Mutating a nanobody against MntR

A glutamate on a helix of MntR, a bacterial transcriptional regulator, lay in the middle of this site, flanked by a leucine and a lysine. The structures and outcomes described here were all computed from models of the interface, not measured.

Target sequence: MRIQHSKEDYLEAILILSEKNPRVRSVDVAEFLSYSKPSISRAITLLQEDGFIELDVNKHILLTKEGKKIASKVYEKHTFFREMLEQAGVDKDTAAADACRIEHAISNKSFDKLKAAYNKNHTAPGGK

Starting nanobody: EVQLVESGGGLVQAGGSLRLSCVASGIDSDIYILAWYRQPPGNERDWVATIRTFGTDYADSVKGRFTVSRDNAKNTLYLQMNSLEPEDTATYYCWDFIEDIWGQGTLVTVSS

Computed backbone of the complex, before any changes:
Amino acid sequence: MRIQHSKEDYLEAILILSEKNPRVRSVDVAEFLSYSKPSISRAITLLQEDGFIELDVNKHILLTKEGKKIASKVYEKHTFFREMLEQAGVDKDTAAADACRIEHAISNKSFDKLKAAYNKNHTAPGGK
Amino acid sequence: EVQLVESGGGLVQAGGSLRLSCVASGIDSDIYILAWYRQPPGNERDWVATIRTFGTDYADSVKGRFTVSRDNAKNTLYLQMNSLEPEDTATYYCWDFIEDIWGQGTLVTVSS
């Protein structure tokens, strides 16, 4: 179901925003993702039910510990694939879009094995 | 449980350098997100830099002057601050984003 893929997009966006701003609102996430307000409202409800976020009294979005760990893994996948594609010569917009598709399609187990094999034969993408 | 202890703050002349340390005990995950924030006198805390398992990011005001790094063997987060300016005067805090735990802070004063 497409909602499950969207959960990872929302968690990743919330993580990125939360690292820099303690007052993340649903509108900030909608703007970051270029998604509609109804889509954000539905996602917030599902993420709360799954235990990945909470809302404070001012409706600020707070990732739970579990939500932060899931979001961080998705962000790692995104960064790895985006940088690999850019290194291959893909333009930044296409690389970001394709990385997003790949990060949701690949299991964590397969990603970890792929990353290990890639790093053994290459300088890791996103090197400092 | 995660505990964070900052050190390395002090008085430094403008143009100088200083390295802050944050010893983090209790991080036993292969996934981490650790950050430096600073609170100038009379102001709110501002984000400075983040280091995560796979990369780093910096506030525009410190890019090129500050470098965040981590020594995994010592569980220590570092902030190398070069070309310090009086505007960098603040109490500097380290933060474990996943556990939502803050250190007590270390004061940096940059004199002109």

Numbering runs sequentially along each chain, not by an antibody scheme. That glutamate was target Glu19, and the starting binder reached it from all three CDR loops and from framework Tyr37.

1. The first mutation was I33F in CDR1, where the binder's isoleucine rested against target Leu15 and Glu19. With I33F present, the hold on the target was predicted to loosen. No reliable pose emerged, perhaps because a rigid ring fitted poorly in the isoleucine's place.

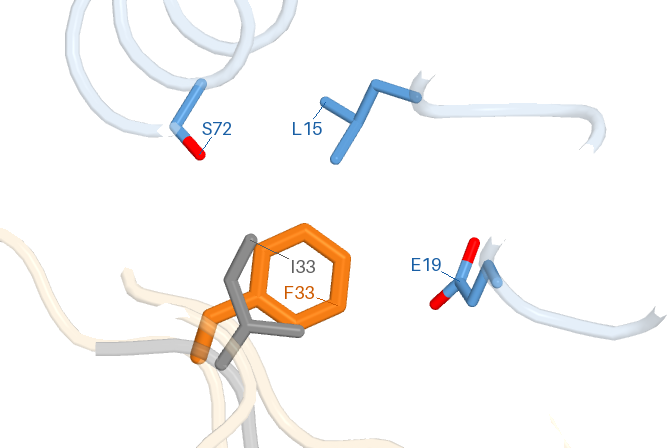
I33F beside target Leu15, Glu19 and Ser72, with the old side chain gray, the new one orange and target residues blue. Only one of the repeated predictions is pictured each time, with dashes for its possible hydrogen bonds; the description keeps to bonds found in a majority of the models.

2. I33K replaced the same isoleucine, while D100W replaced a CDR3 aspartate that only grazed target Lys68. The predicted effect on binding was strongly negative. The binder could not be placed confidently, and neither mutation could be blamed alone.

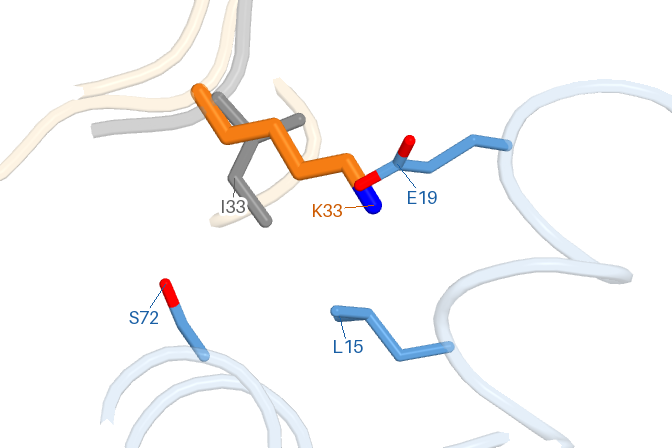
I33K laid onto the earlier design's pose, with target Leu15, Glu19 and Ser72.

3. This design combined F54K and F97W. The binder's Phe54, in CDR2, lay against target Tyr75, Glu76 and Thr79. Its Phe97, in CDR3, nestled among target Leu15, Ser18, Glu19, Leu63 and Lys68, with a backbone hydrogen bond to Lys68. Predicted binding went down sharply, and the pose was uncertain. Losing one ring or enlarging the other could each have disrupted packing.

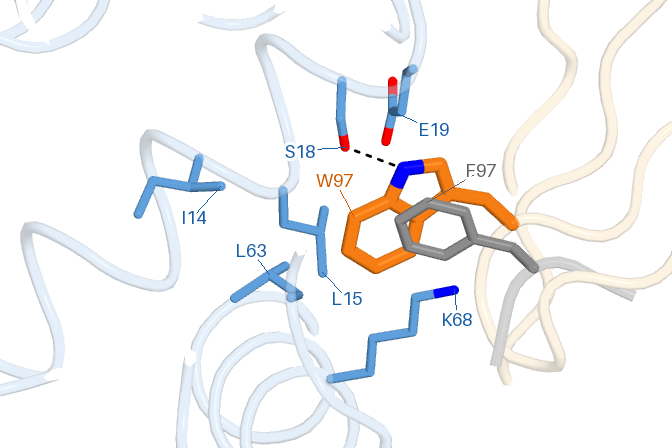
F97W among target Ile14, Leu15, Ser18, Glu19, Leu63 and Lys68.

4. I33P put proline at the binder's contact with target Leu15 and Glu19. This variant lost a great deal of predicted affinity and had no dependable pose. Proline lacks a backbone NH and restricts the chain, so it may have distorted the end of CDR1.

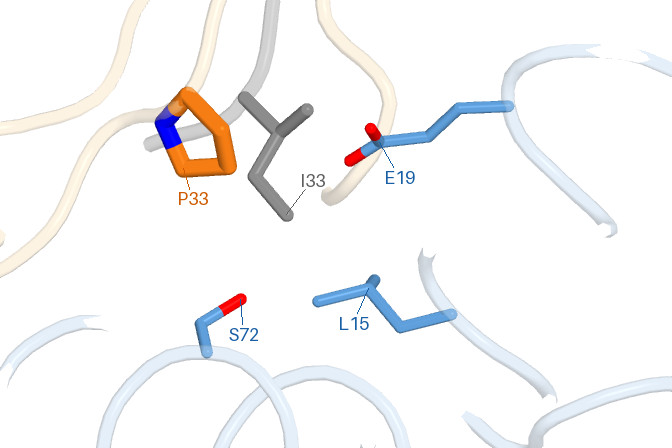
I33P near target Leu15, Glu19 and Ser72.

5. I98F changed a CDR3 isoleucine that brushed target Lys65, Lys68 and Lys69. With it applied, modelled contact with the target weakened. No trustworthy pose was available to show why, though a stiff ring may have been awkward beside those lysines.

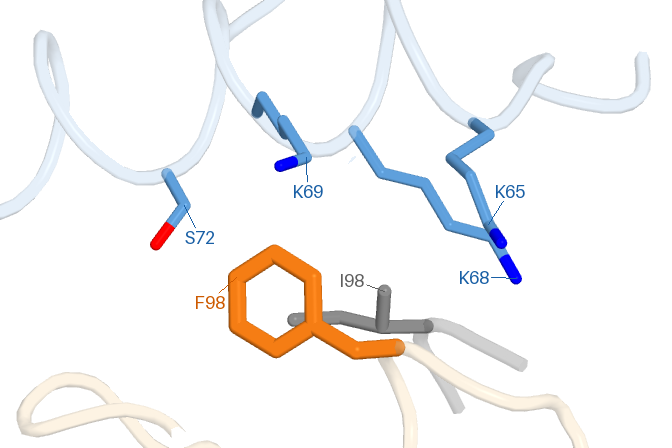
I98F with target Lys65, Lys68, Lys69 and Ser72.

6. T50S removed a methyl group from a CDR2 threonine that scarcely reached target Glu19. The binder's grip was predicted to hold about steady. Serine made the same faint contact, suggesting that the methyl did little. The starting sequence remained the working design.

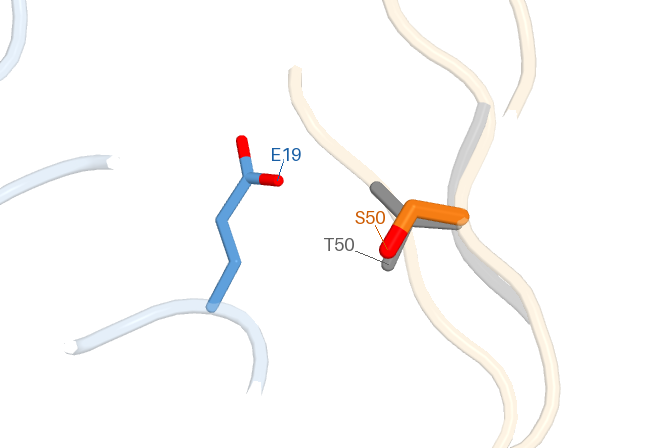
T50S next to target Glu19.

7. F97Q swapped the binder's ring between target Leu15, Leu63 and Lys68 for an amide. The computed effect on binding was negative, and the pose became unreliable. A flexible polar side chain probably covered this partly hydrophobic patch less well.

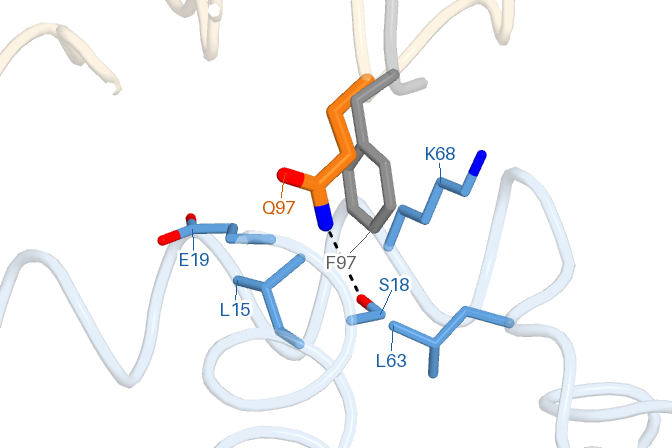
F97Q with target Leu15, Ser18, Glu19, Leu63 and Lys68.

8. R52S came together with F97Y. The binder's Arg52, in CDR2, formed a salt bridge with target Glu19 and leaned on target Tyr75, while its Phe97 occupied the patch by target Leu15. Predicted binding went down, with no convincing pose. Serine could not have kept the salt bridge, but this design did not separate the mutations.

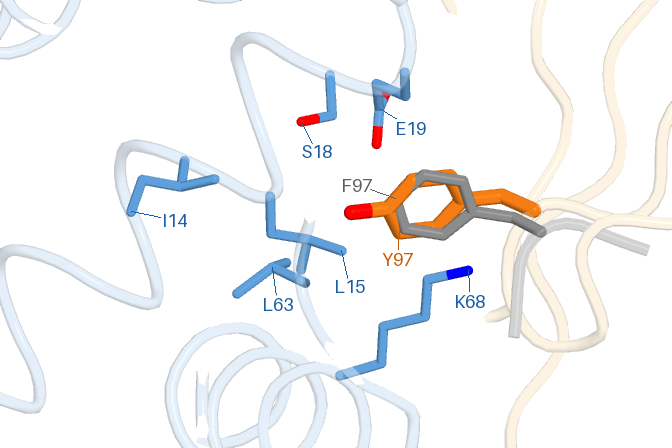
F97Y surrounded by target Ile14, Leu15, Ser18, Glu19, Leu63 and Lys68.

9. F97Y was next paired with I98M, changing that same ring and the isoleucine skimming the target's lysines. The variant gained predicted affinity and became the working design. Tyr97 kept the ring's contacts except target Leu63, and added a hydrogen bond to target Ser18. Met98 lay against target Lys68 and made a backbone hydrogen bond to it, while the binder's Tyr37 settled onto target Lys20. Either mutation could have contributed, and the result pointed to R52S as the likelier problem in design 8.

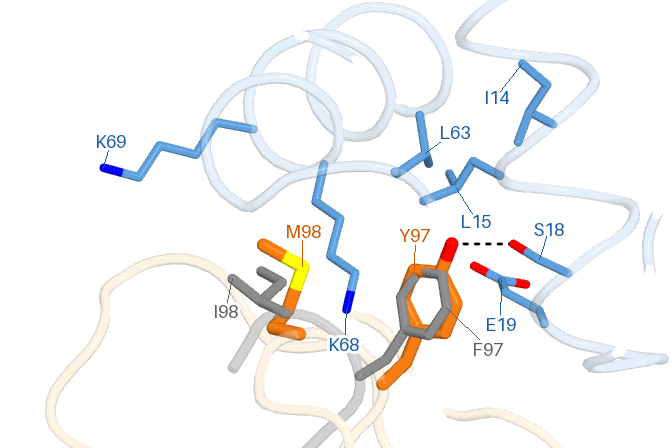
F97Y and I98M with target Ile14, Leu15, Ser18, Glu19, Leu63, Lys68 and Lys69.

10. F54W enlarged the CDR2 ring lying on target Tyr75, Glu76 and Thr79. With it applied, modelled contact strengthened, and the mutation joined the working design. Tryptophan kept those neighbors and also reached target Ser72, so its broader face probably covered more of the helix.

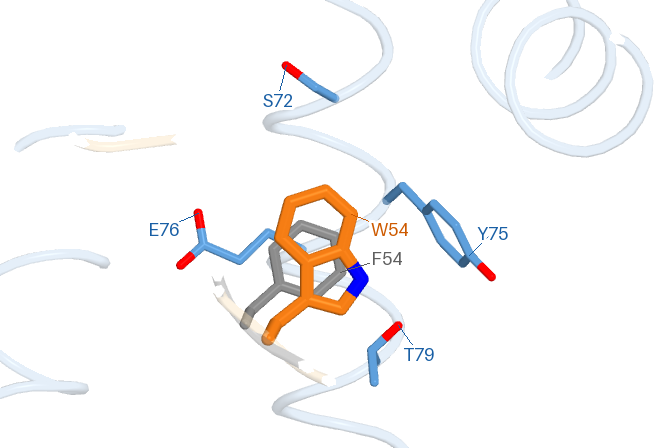
F54W against target Ser72, Tyr75, Glu76 and Thr79.

11. I33Y replaced the isoleucine touching target Leu15 and Glu19. With tyrosine present, the hold was predicted to loosen greatly. It still touched both residues and even hydrogen-bonded to Glu19, but the binder's Tyr37 lost its packing on target Lys20 and its hydrogen bond to the backbone of target Asn21. As with phenylalanine, the ring may have been too bulky, here shifting the framework's contacts.

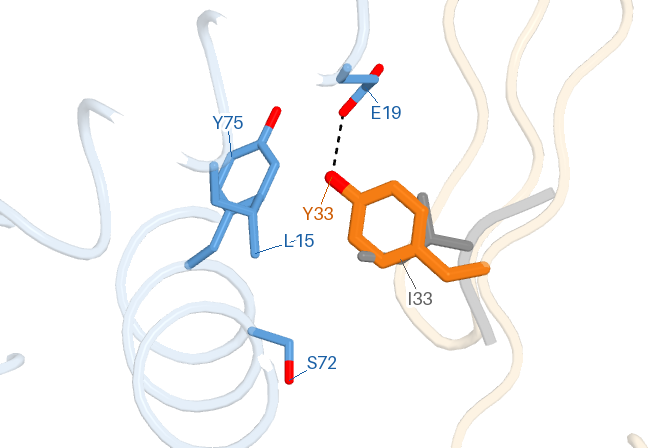
I33Y with target Leu15, Glu19, Ser72 and Tyr75.

12. G55S gave a side chain to a CDR2 glycine that had no consistent contact with the target. The predicted effect on binding was positive, and it was carried into the working design. Serine only grazed target Thr79, which hardly explained the gain. It may have steadied the loop bearing Trp54.

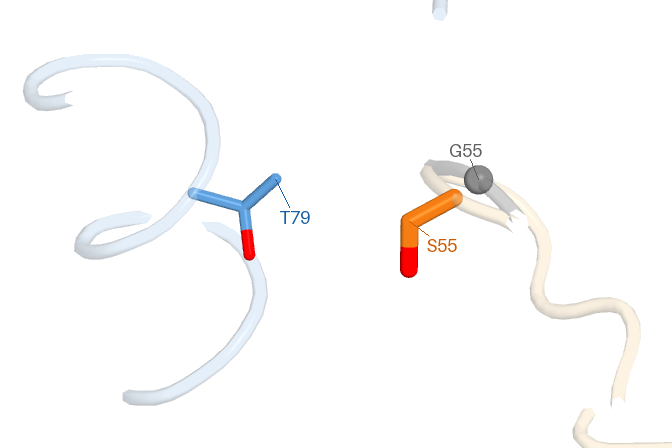
G55S near target Thr79.

13. R52K exchanged one positive residue for another where the binder met target Glu19 and Tyr75. Predicted binding went down steeply. Lysine kept both the salt bridge and the packing, although the binder's Ile33 came off Glu19. Those contacts explained little of so large a drop, but arginine's flat guanidinium group may have supplied a geometry that charge alone could not.

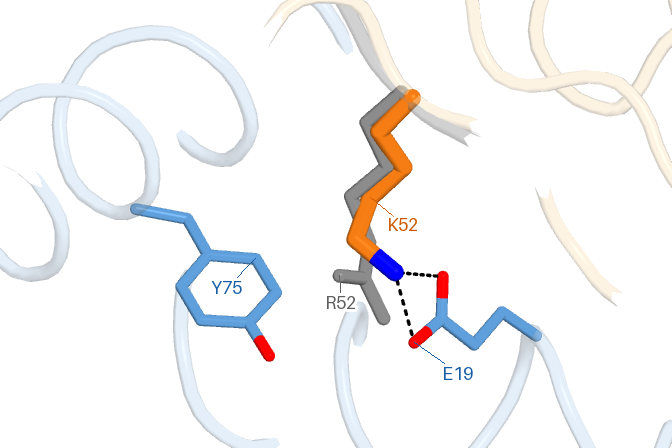
R52K with target Glu19 and Tyr75.

14. R52Y put a neutral aromatic in place of the arginine spanning target Glu19 and Tyr75. The variant lost predicted affinity. Tyrosine still lay on Tyr75 and hydrogen-bonded to Glu19. The binder's Thr50 gained packing and a hydrogen bond at Glu19, while its Ile33 again lost touch there. The new bonds apparently did not make up for arginine's combination of charge and shape.

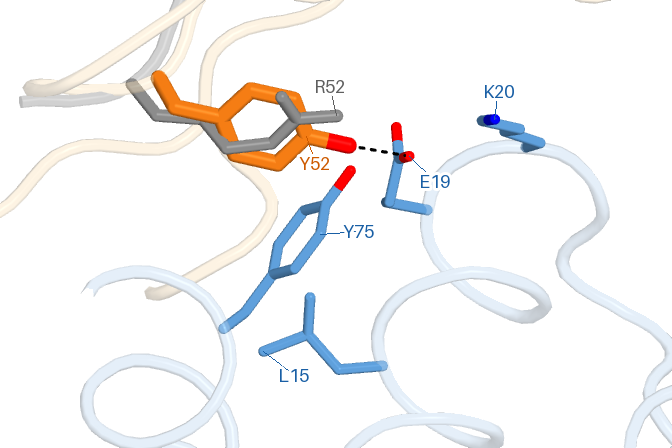
R52Y with target Leu15, Glu19, Lys20 and Tyr75.

15. D100T neutralized the CDR3 aspartate that lightly touched target Lys68. With it applied, computed contact weakened. Threonine hydrogen-bonded to Lys68 and the binder's Arg52 gained packing on target Glu19, but the salt bridge from binder Glu99 to target Lys65 disappeared. That loss, along with less negative charge facing a lysine-rich helix, probably outweighed the additions.

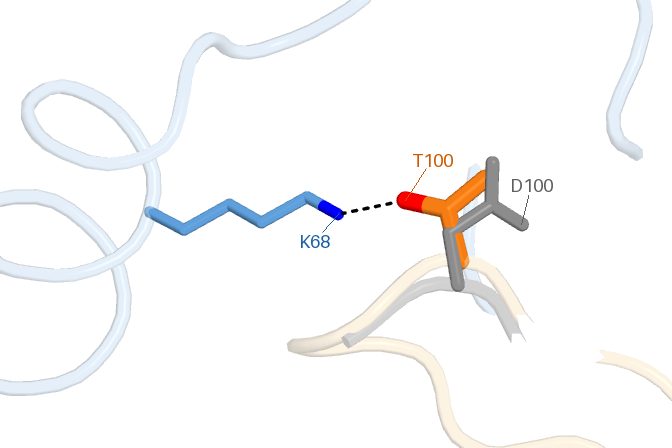
D100T beside target Lys68.

16. M98I restored the original isoleucine in place of the methionine resting on target Lys68. With this reversion present, the hold was predicted to loosen. The backbone hydrogen bond survived but the packing did not, suggesting that flexible, unbranched methionine fitted along the lysine better. Met98 therefore helped in its own right, at least alongside Tyr97.

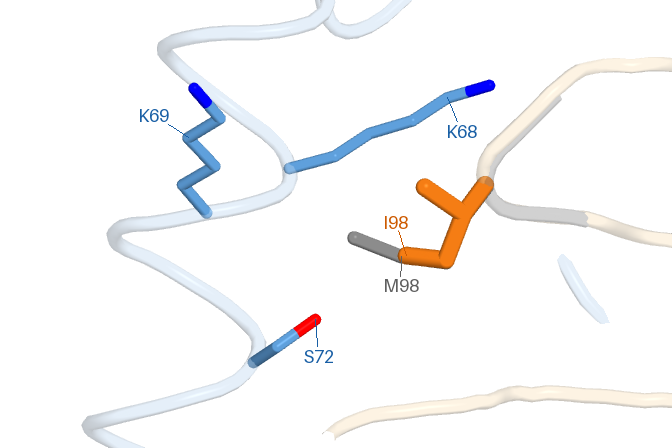
M98I with target Lys68, Lys69 and Ser72.

17. Y97S removed the binder's ring that sat among target Leu15, Ser18, Glu19 and Lys68 and hydrogen-bonded to Ser18. The predicted effect on binding was strongly negative. Serine kept only the backbone bond to Lys68. The binder's Met98 also lost its backbone bond to that lysine, and its Tyr37 lost a hydrogen bond to the backbone of target Lys20. The ring seemed to anchor its surroundings, which a hydroxyl alone could not do.

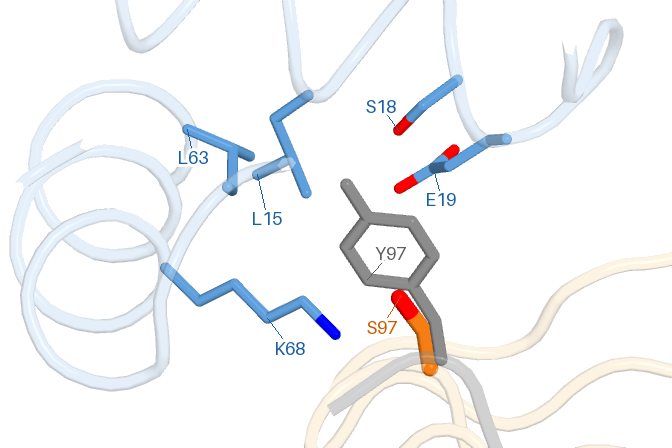
Y97S with target Leu15, Ser18, Glu19, Leu63 and Lys68.

The best overall was design 12, carrying F54W, G55S, F97Y and I98M. It had a confidently modelled interface and far better predicted binding than the start.

Final nanobody: EVQLVESGGGLVQAGGSLRLSCVASGIDSDIYILAWYRQPPGNERDWVATIRTWSTDYADSVKGRFTVSRDNAKNTLYLQMNSLEPEDTATYYCWDYMEDIWGQGTLVTVSS

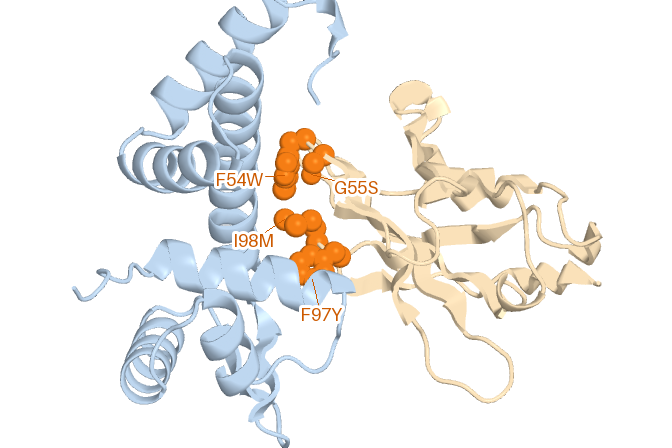
The final complex, with the target pale blue, the binder pale orange and the side chains that differ from the start as orange spheres.

Against MntR, the predictions favored surrounding target Glu19 with a compact hydrophobic Ile33, a salt-bridging Arg52 and an aromatic residue at binder position 97. There, tyrosine could both cover target Leu15 and hydrogen-bond to target Ser18. They also favored a broad Trp54 across the target helix from Ser72 to Thr79, a serine next to it, a flexible Met98 along target Lys68, and an acidic CDR3 facing the lysines.

Other contacts in the final model were never tested by mutation. The binder's Tyr37, Trp47 and Asp57 met target Lys20, its Trp95 lay on Glu19, and its Glu44 and Glu99 paired with target Arg23 and Lys65, respectively.

The predictions argued against rings or proline at binder position 33, glutamine or serine at 97, phenylalanine at 98, threonine at 100, and replacing Arg52 even with lysine. They gave little reason to pursue an extra hydrogen bond at the expense of neighboring packing or a salt bridge.